A phenylalanine, one of three clustered on neighboring β-strands, gave this site on the bacterial cold shock protein ScoF its aromatic character, while charged residues and a glycine-rich loop lay around it. The binder was an antibody Fv with a heavy chain (HC) and a light chain (LC). Every structure and outcome here was computed, and none was measured.

Target sequence: MAEGTIKRLTDKGFGFIDTGTDKDMFFHMSNLEGVRYEELHEGQRVSYTPGEGPKGPRAENVKPV

Starting design: VH: QVQLQQSGPRLVRPSQTLSLTCAISGDSIPLSNLSWNWIRQSPSRGLEWLGYTYVGYVEENDYAVSVKSRITVNPDTSRNQFTLQLNSVTPEDTALYYCARDLSSSSIAYWGQGTLVTVSS VL: QSALTQPASVSGSPGQSITISCTGTSSNIGYSNFVSWYQQHPDKAPKVLLYYVSKRASGVSSRFSGSKSGNTASLTISGLQAEDQADYHCSSEDSSGNYVFGGGTKLTVL

This is the structural model for those sequences.
């Protein structure tokens, strides 16, 4: 599990996590655990499982820390 | 090294469309998971964010409220570049225009060299 | 009429410390920790100094530090040097997803 800061939340059910690297980590609300997407806020710390997709870094198992 | 190279006209007449291009080397627009932005700077208003494009797992654009009705930012991933179109310009749109990668997170932000655009008859 | 208010100019002597303020509202500085500071020398693009209020960008001297209290962010430059003479801009993300900037502060090193 990694940790990062939610950098952006869209009204379309996806967001980006700042990983401290030169690439943000994409996540979709379907990969949230234990919270609803509407309960997240920008600047919030989260834990996640780092993944890699055909279009770059993509997270699974995203949850508040 | 990431570099952002700008091109476009330096003089545009009132009521016309201002179009600028930002070409990227050393990074990939669809693979970065970062936003690609346009900012302008004038003596009267200082730095002013105009909008961004993101293309990756989804496509997202967002624009500053002050220009939202007149602006379009378009990616061209095949040429690894993105463009600014600002319609119906007035002399108030005269400014130094910059393109930039990512504005609000880590220390990896890069800016283009700037393009001074004058809007006048 | 920038969204964020900065002093138009500040000055200091080599070796001194100075602080530049950046005041916004509860909708921008008070809303978000996405506060950045940029240094801009004449005829150059802005260069990020600080992000997330107080984190230094890679290669930026520890003489630059940042803080935020309420609706005001601050950039402090200690041990002023001649090369610090530049314009300084603050920025914030607001609650509507816009990025907003201060009007800029011209620092003169005398």

Numbering is sequential along each chain and follows no antibody scheme. Binder residues are marked HC or LC, and unmarked residues belong to the target.

The first candidate, HC N33Y/G56D/S106L, ranked worse than the starting design. HC N33 had hydrogen-bonded to the backbone of D24 and P57, and the HC G56 backbone to K55, while HC S106 had no lasting contact. The variant could not be placed reliably, so no single edit could be blamed.

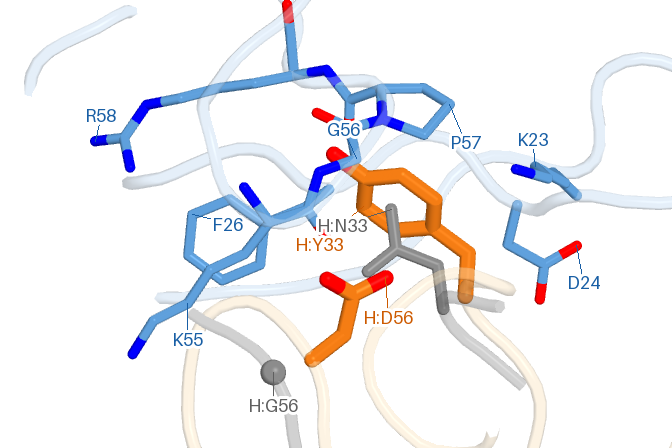
HC N33Y/G56D is overlaid on the earlier pose near D24, K55 and P57, with old side chains gray, new ones orange and target residues blue. Dashes in these pictures mark polar contacts in a single prediction; the text counts only contacts that most of the models share.

HC Y57M was predicted to impair binding. This CDR-H2 tyrosine had rested against F26, G53, K55, G56 and R58, hydrogen-bonding to the backbone of both glycines. Methionine lacks the ring and hydroxyl, which may have mattered, although its own position remained uncertain.

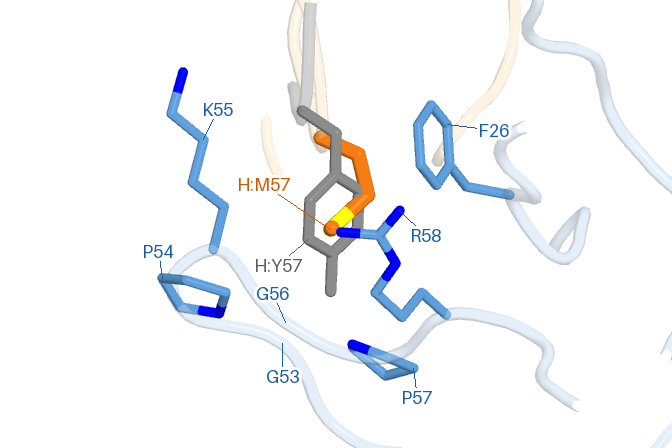
HC Y57M is shown with F26 and the target stretch from G53 to R58.

With HC N33D/Y52D, predicted affinity was lower. HC N33 had held the target backbone, and HC Y52 had both leaned on R8 and hydrogen-bonded to it. An aspartate can pair with arginine in principle, but no dependable model emerged to show this or to separate the edits.

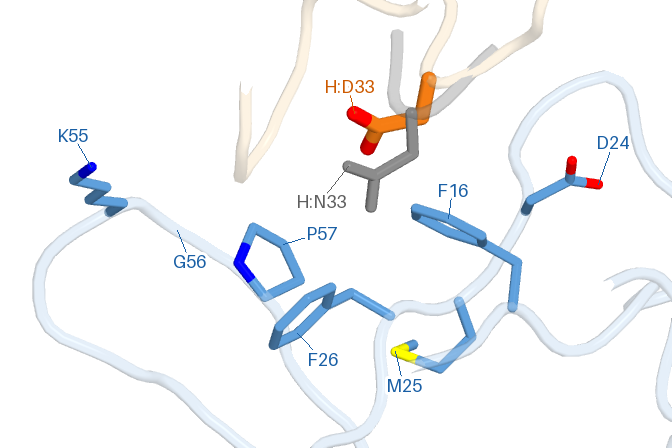
HC N33D appears near D24, F26 and P57.

HC I108G left predicted binding essentially unchanged, and the starting design remained the current lead. The CDR-H3 isoleucine had touched D22, whereas glycine made no persistent contact. A hydrocarbon side chain against a charged residue apparently contributed little.

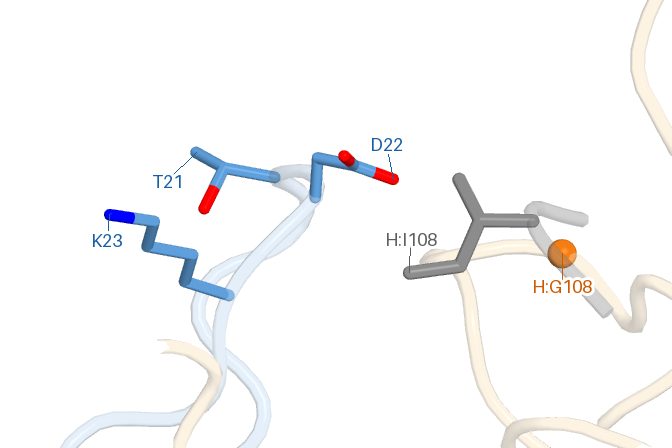
HC I108G is drawn beside T21, D22 and K23.

HC I29N/E60D ranked better and became the current lead. In CDR-H2, the shorter HC D60 traded a salt bridge with R8 for one with K12 and settled against F14. HC position 29 had no stable target contact either way, but its loop, CDR-H1, changed partners. HC S32 and HC N33 engaged K23, HC N33 now held D24 backbone to backbone, and HC L31 left K55. Either set of changes could have supplied the gain.

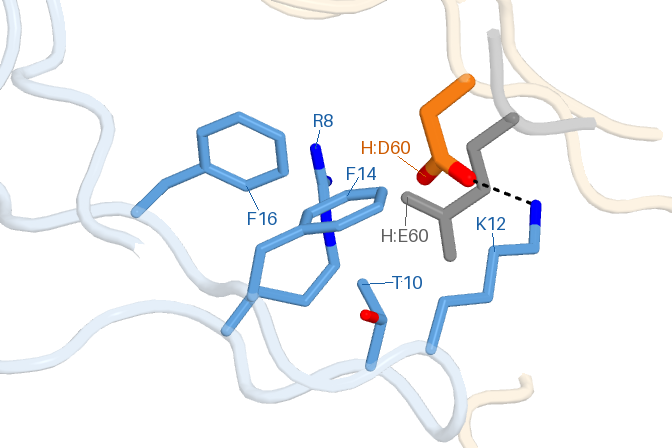
HC E60D is shown among R8, K12 and F14.

Computed binding went down sharply with HC S107T/LC S32Y. HC S107 had only grazed T21 and D22, and LC S32 had only grazed E42. Larger side chains may have crowded these edges, but the modelled complex was too uncertain to tell.

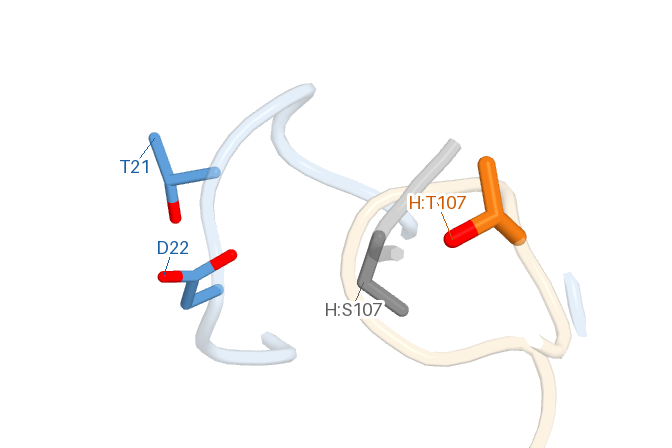
HC S107T is superimposed on the earlier pose beside T21 and D22.

HC V58I ranked worse. Like valine, isoleucine sat against F14, F16 and F26, but the neighboring HC Y57 lost its backbone hydrogen bond to K55. The extra carbon probably nudged CDR-H2, suggesting that size mattered here as well as hydrophobicity.

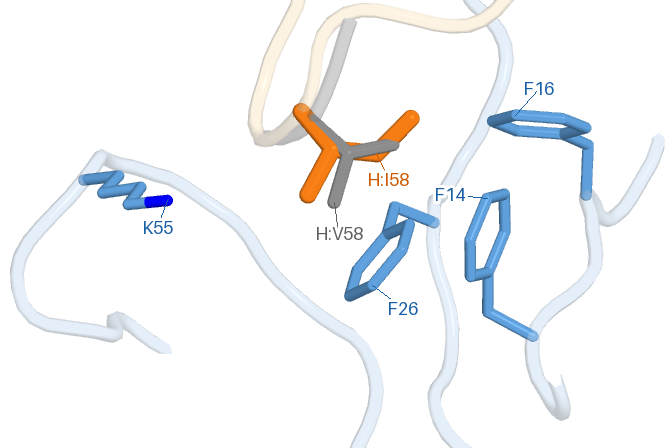
HC V58I is drawn with F14, F16, F26 and K55.

LC E93R was predicted to improve binding and was carried forward. In the current lead, this CDR-L3 glutamate had sat near the similarly charged E42. Arginine formed a salt bridge with E42, hydrogen-bonded to the K7 backbone and lay against R8. Turning repulsion into attraction seemingly outweighed the cost of a positive charge beside R8.

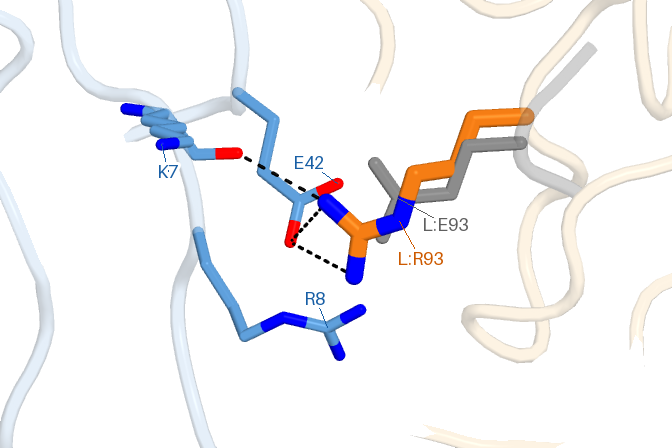
LC E93R appears with K7, R8 and E42.

For HC Y57L/D60N, predicted affinity was much lower. Leucine kept most of the tyrosine's neighbors but lost G53 and the hydrogen bonds to K55 and R58. Asparagine stayed against F14 but, being neutral, gave up the K12 salt bridge. Both edits removed polar interactions, and their shares of the loss were unknown.

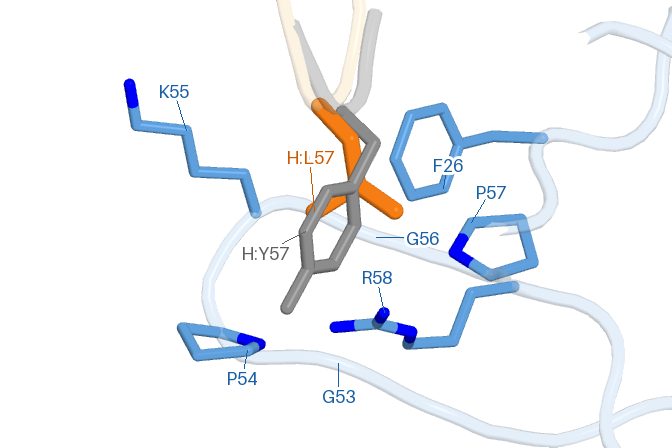
HC Y57L is shown against F26, G53, K55 and R58.

Predicted binding was reduced by HC Y57M/S107N/LC Y52R. Methionine occupied the tyrosine's place and also reached P54, but without the hydrogen bonds to K55 and R58. LC R52 replaced a hydrogen bond to D18 with a salt bridge and lost touch with T5, while HC position 107 had no regular partner before or after. The new ion pair apparently did not cover the losses.

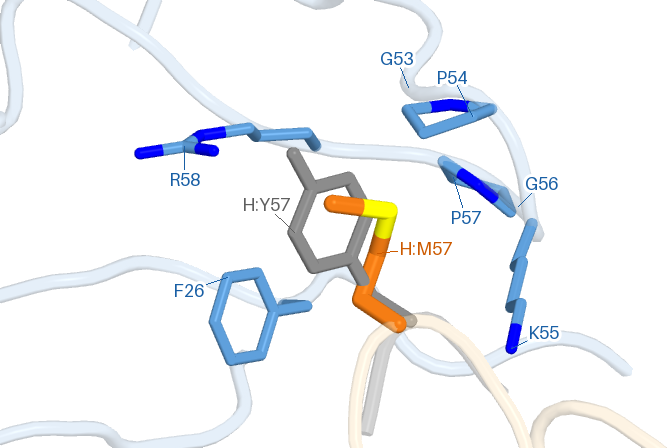
HC Y57M is drawn with F26, P54, K55 and R58.

HC Y57D/LC Y52T ranked far worse. Aspartate formed a salt bridge with R58 and a hydrogen bond to the K55 backbone, but lay against only F26 and G53. LC T52 lost both T5 and D18, and HC N33 slipped off K23. Small polar residues seemed poor substitutes for the broad surfaces of these tyrosines.

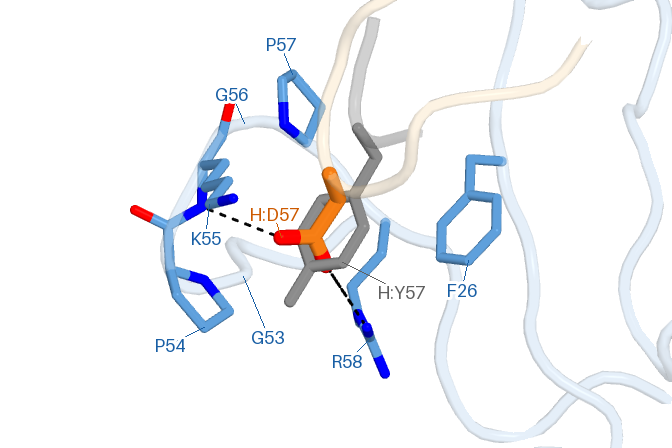
HC Y57D appears beside F26, G53, K55 and R58.

Computed binding went up with HC N33D/Y57M/LC F34L, which became the current lead. HC D33 kept the backbone bond with D24 and added a salt bridge to K23 and contact with P57. HC M57 again gained P54 at the expense of hydrogen bonds, and LC L34 kept K7 and E42 but left G43. Since methionine alone had ranked worse earlier, the K23 salt bridge was a plausible source of the gain. However, HC N33D was never tested alone, and it had ranked worse alongside HC Y52D.

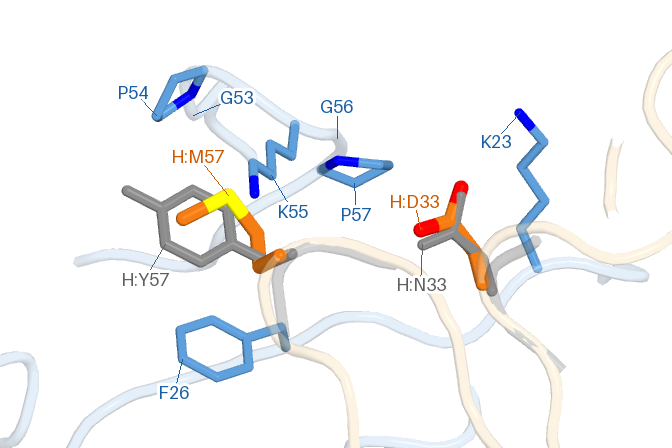
HC N33D/Y57M is shown with K23, F26, P54 and P57.

HC D27K/S105K/LC R93Q was predicted to impair binding severely. HC K105 exchanged a hydrogen bond to K7 for salt bridges with D18 and D24 and a bond to the T21 backbone, while HC position 27 stayed out of contact. LC Q93 bonded to the K7 backbone but lost the E42 salt bridge, although LC Y31 gained a hydrogen bond to E42. The lost ion pair may have mattered, and new ones elsewhere did not guarantee a better rank.

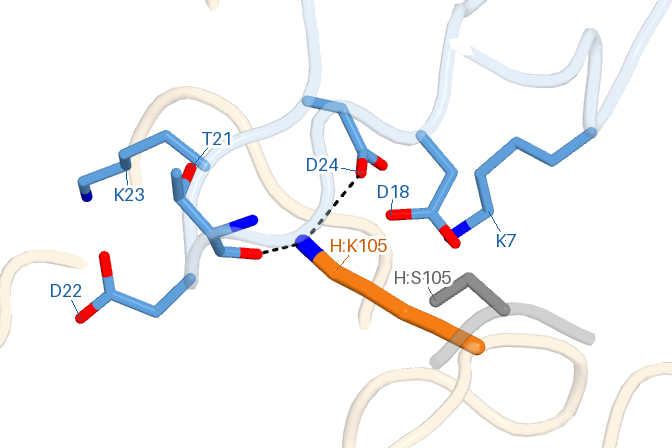
HC S105K is drawn among K7, D18, T21 and D24.

Predicted affinity was far lower for HC V58S/LC Y99F. Serine still met F14 and F26 but no longer F16, and LC position 99 had no settled contact in either form. Poorer coverage of the aromatic patch was the likelier cause, and salt bridges gained from HC D60 and HC D62 to R8 did not rescue the candidate.

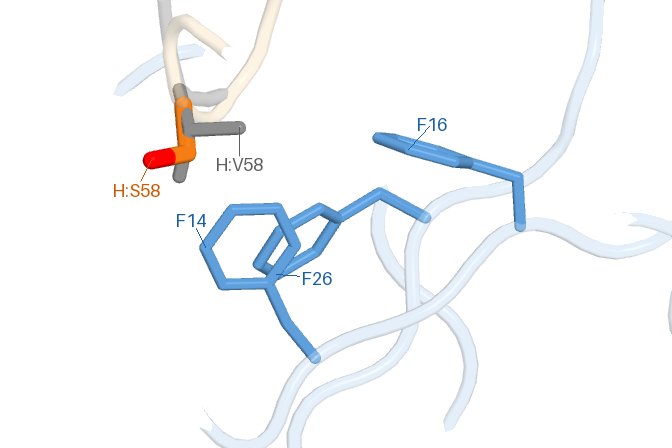
HC V58S appears with F14, F16 and F26.

HC S104E/LC S32Y greatly reduced predicted binding. HC S104 had just brushed K7, and LC S32 had rested on E42. No trustworthy complex was obtained, as with the earlier candidate containing LC S32Y. That cast suspicion on the bulky tyrosine, although it was never isolated.

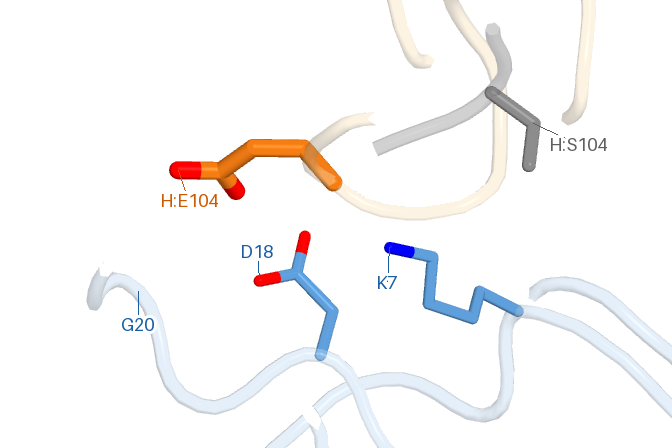
HC S104E is laid over the earlier pose near K7, D18 and G20.

With HC M57Y/I108S, predicted affinity was higher, and both edits were kept. The restored tyrosine gave up P54 but regained its backbone hydrogen bond to K55, while HC S108 let go of D22. The earlier single edits pointed to tyrosine as the probable contributor, since replacing it had ranked worse and removing the isoleucine had changed little.

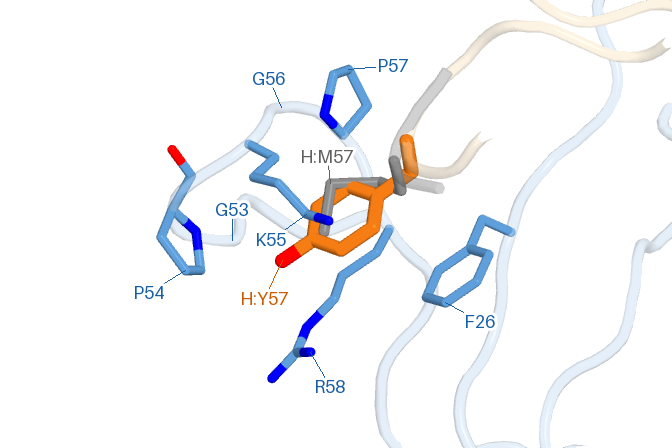
HC M57Y is shown with F26, P54, K55 and R58.

HC Y52F/V58T ranked worse. Phenylalanine stayed against R8 but had no hydroxyl to bond with it, and threonine, though shaped like valine, lost F16. Elsewhere, HC S32 released K23 and HC D60 left F14, while HC Y57 gained a hydrogen bond to R58. Either edit could have been responsible.

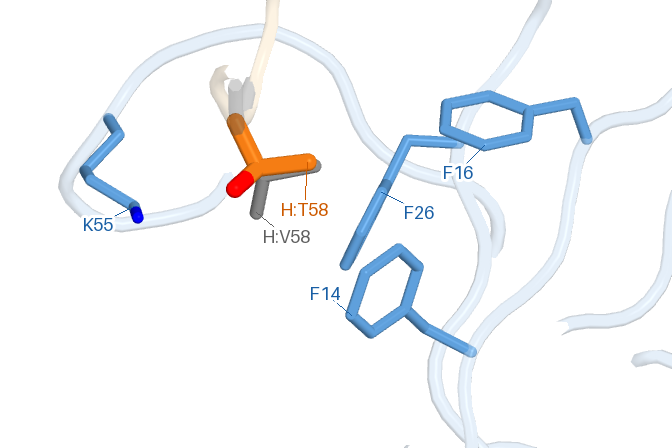
HC V58T is drawn beside F14, F16, F26 and K55.

The best design overall carried HC I29N/N33D/E60D/I108S and LC F34L/E93R. It ranked far better than the start, and its interface was predicted with confidence.

Final design: VH: QVQLQQSGPRLVRPSQTLSLTCAISGDSNPLSDLSWNWIRQSPSRGLEWLGYTYVGYVEDNDYAVSVKSRITVNPDTSRNQFTLQLNSVTPEDTALYYCARDLSSSSSAYWGQGTLVTVSS VL: QSALTQPASVSGSPGQSITISCTGTSSNIGYSNLVSWYQQHPDKAPKVLLYYVSKRASGVSSRFSGSKSGNTASLTISGLQAEDQADYHCSSRDSSGNYVFGGGTKLTVL

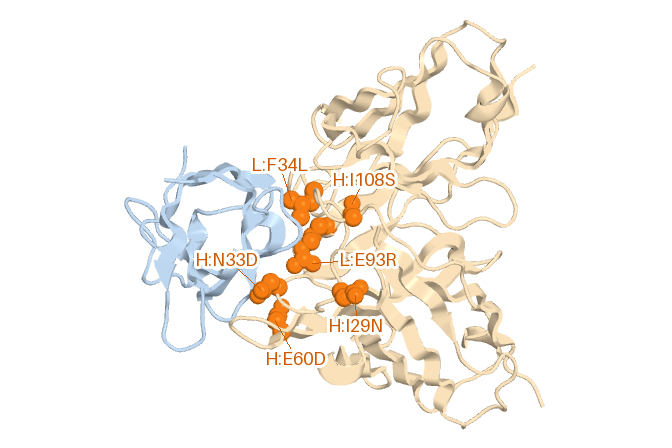
The final complex is shown with the target pale blue, the binder pale orange and side chains that differ from the start as orange spheres.

Against this target, the predictions favored a CDR-H2 that covered the phenylalanine patch. That meant tyrosine at HC 57, spanning F26 and the glycine-rich loop, and a small hydrophobic valine at HC 58. Around this core they favored complementary charges, most clearly arginine at LC 93 facing E42. Aspartates at HC 60, by R8 and K12, and at HC 33, by K23, were supported only in combined edits, and the K23 salt bridge was absent from the final model. Tyrosines at HC 52 and LC 52 supplied hydrogen bonds to R8 and D18, respectively, whereas HC 108 needed no bulk.

The predictions argued against replacing the HC 57 ring with an aliphatic or acidic side chain, making HC 58 larger or polar, placing an acid opposite E42 and, less certainly, putting tyrosine at LC 32.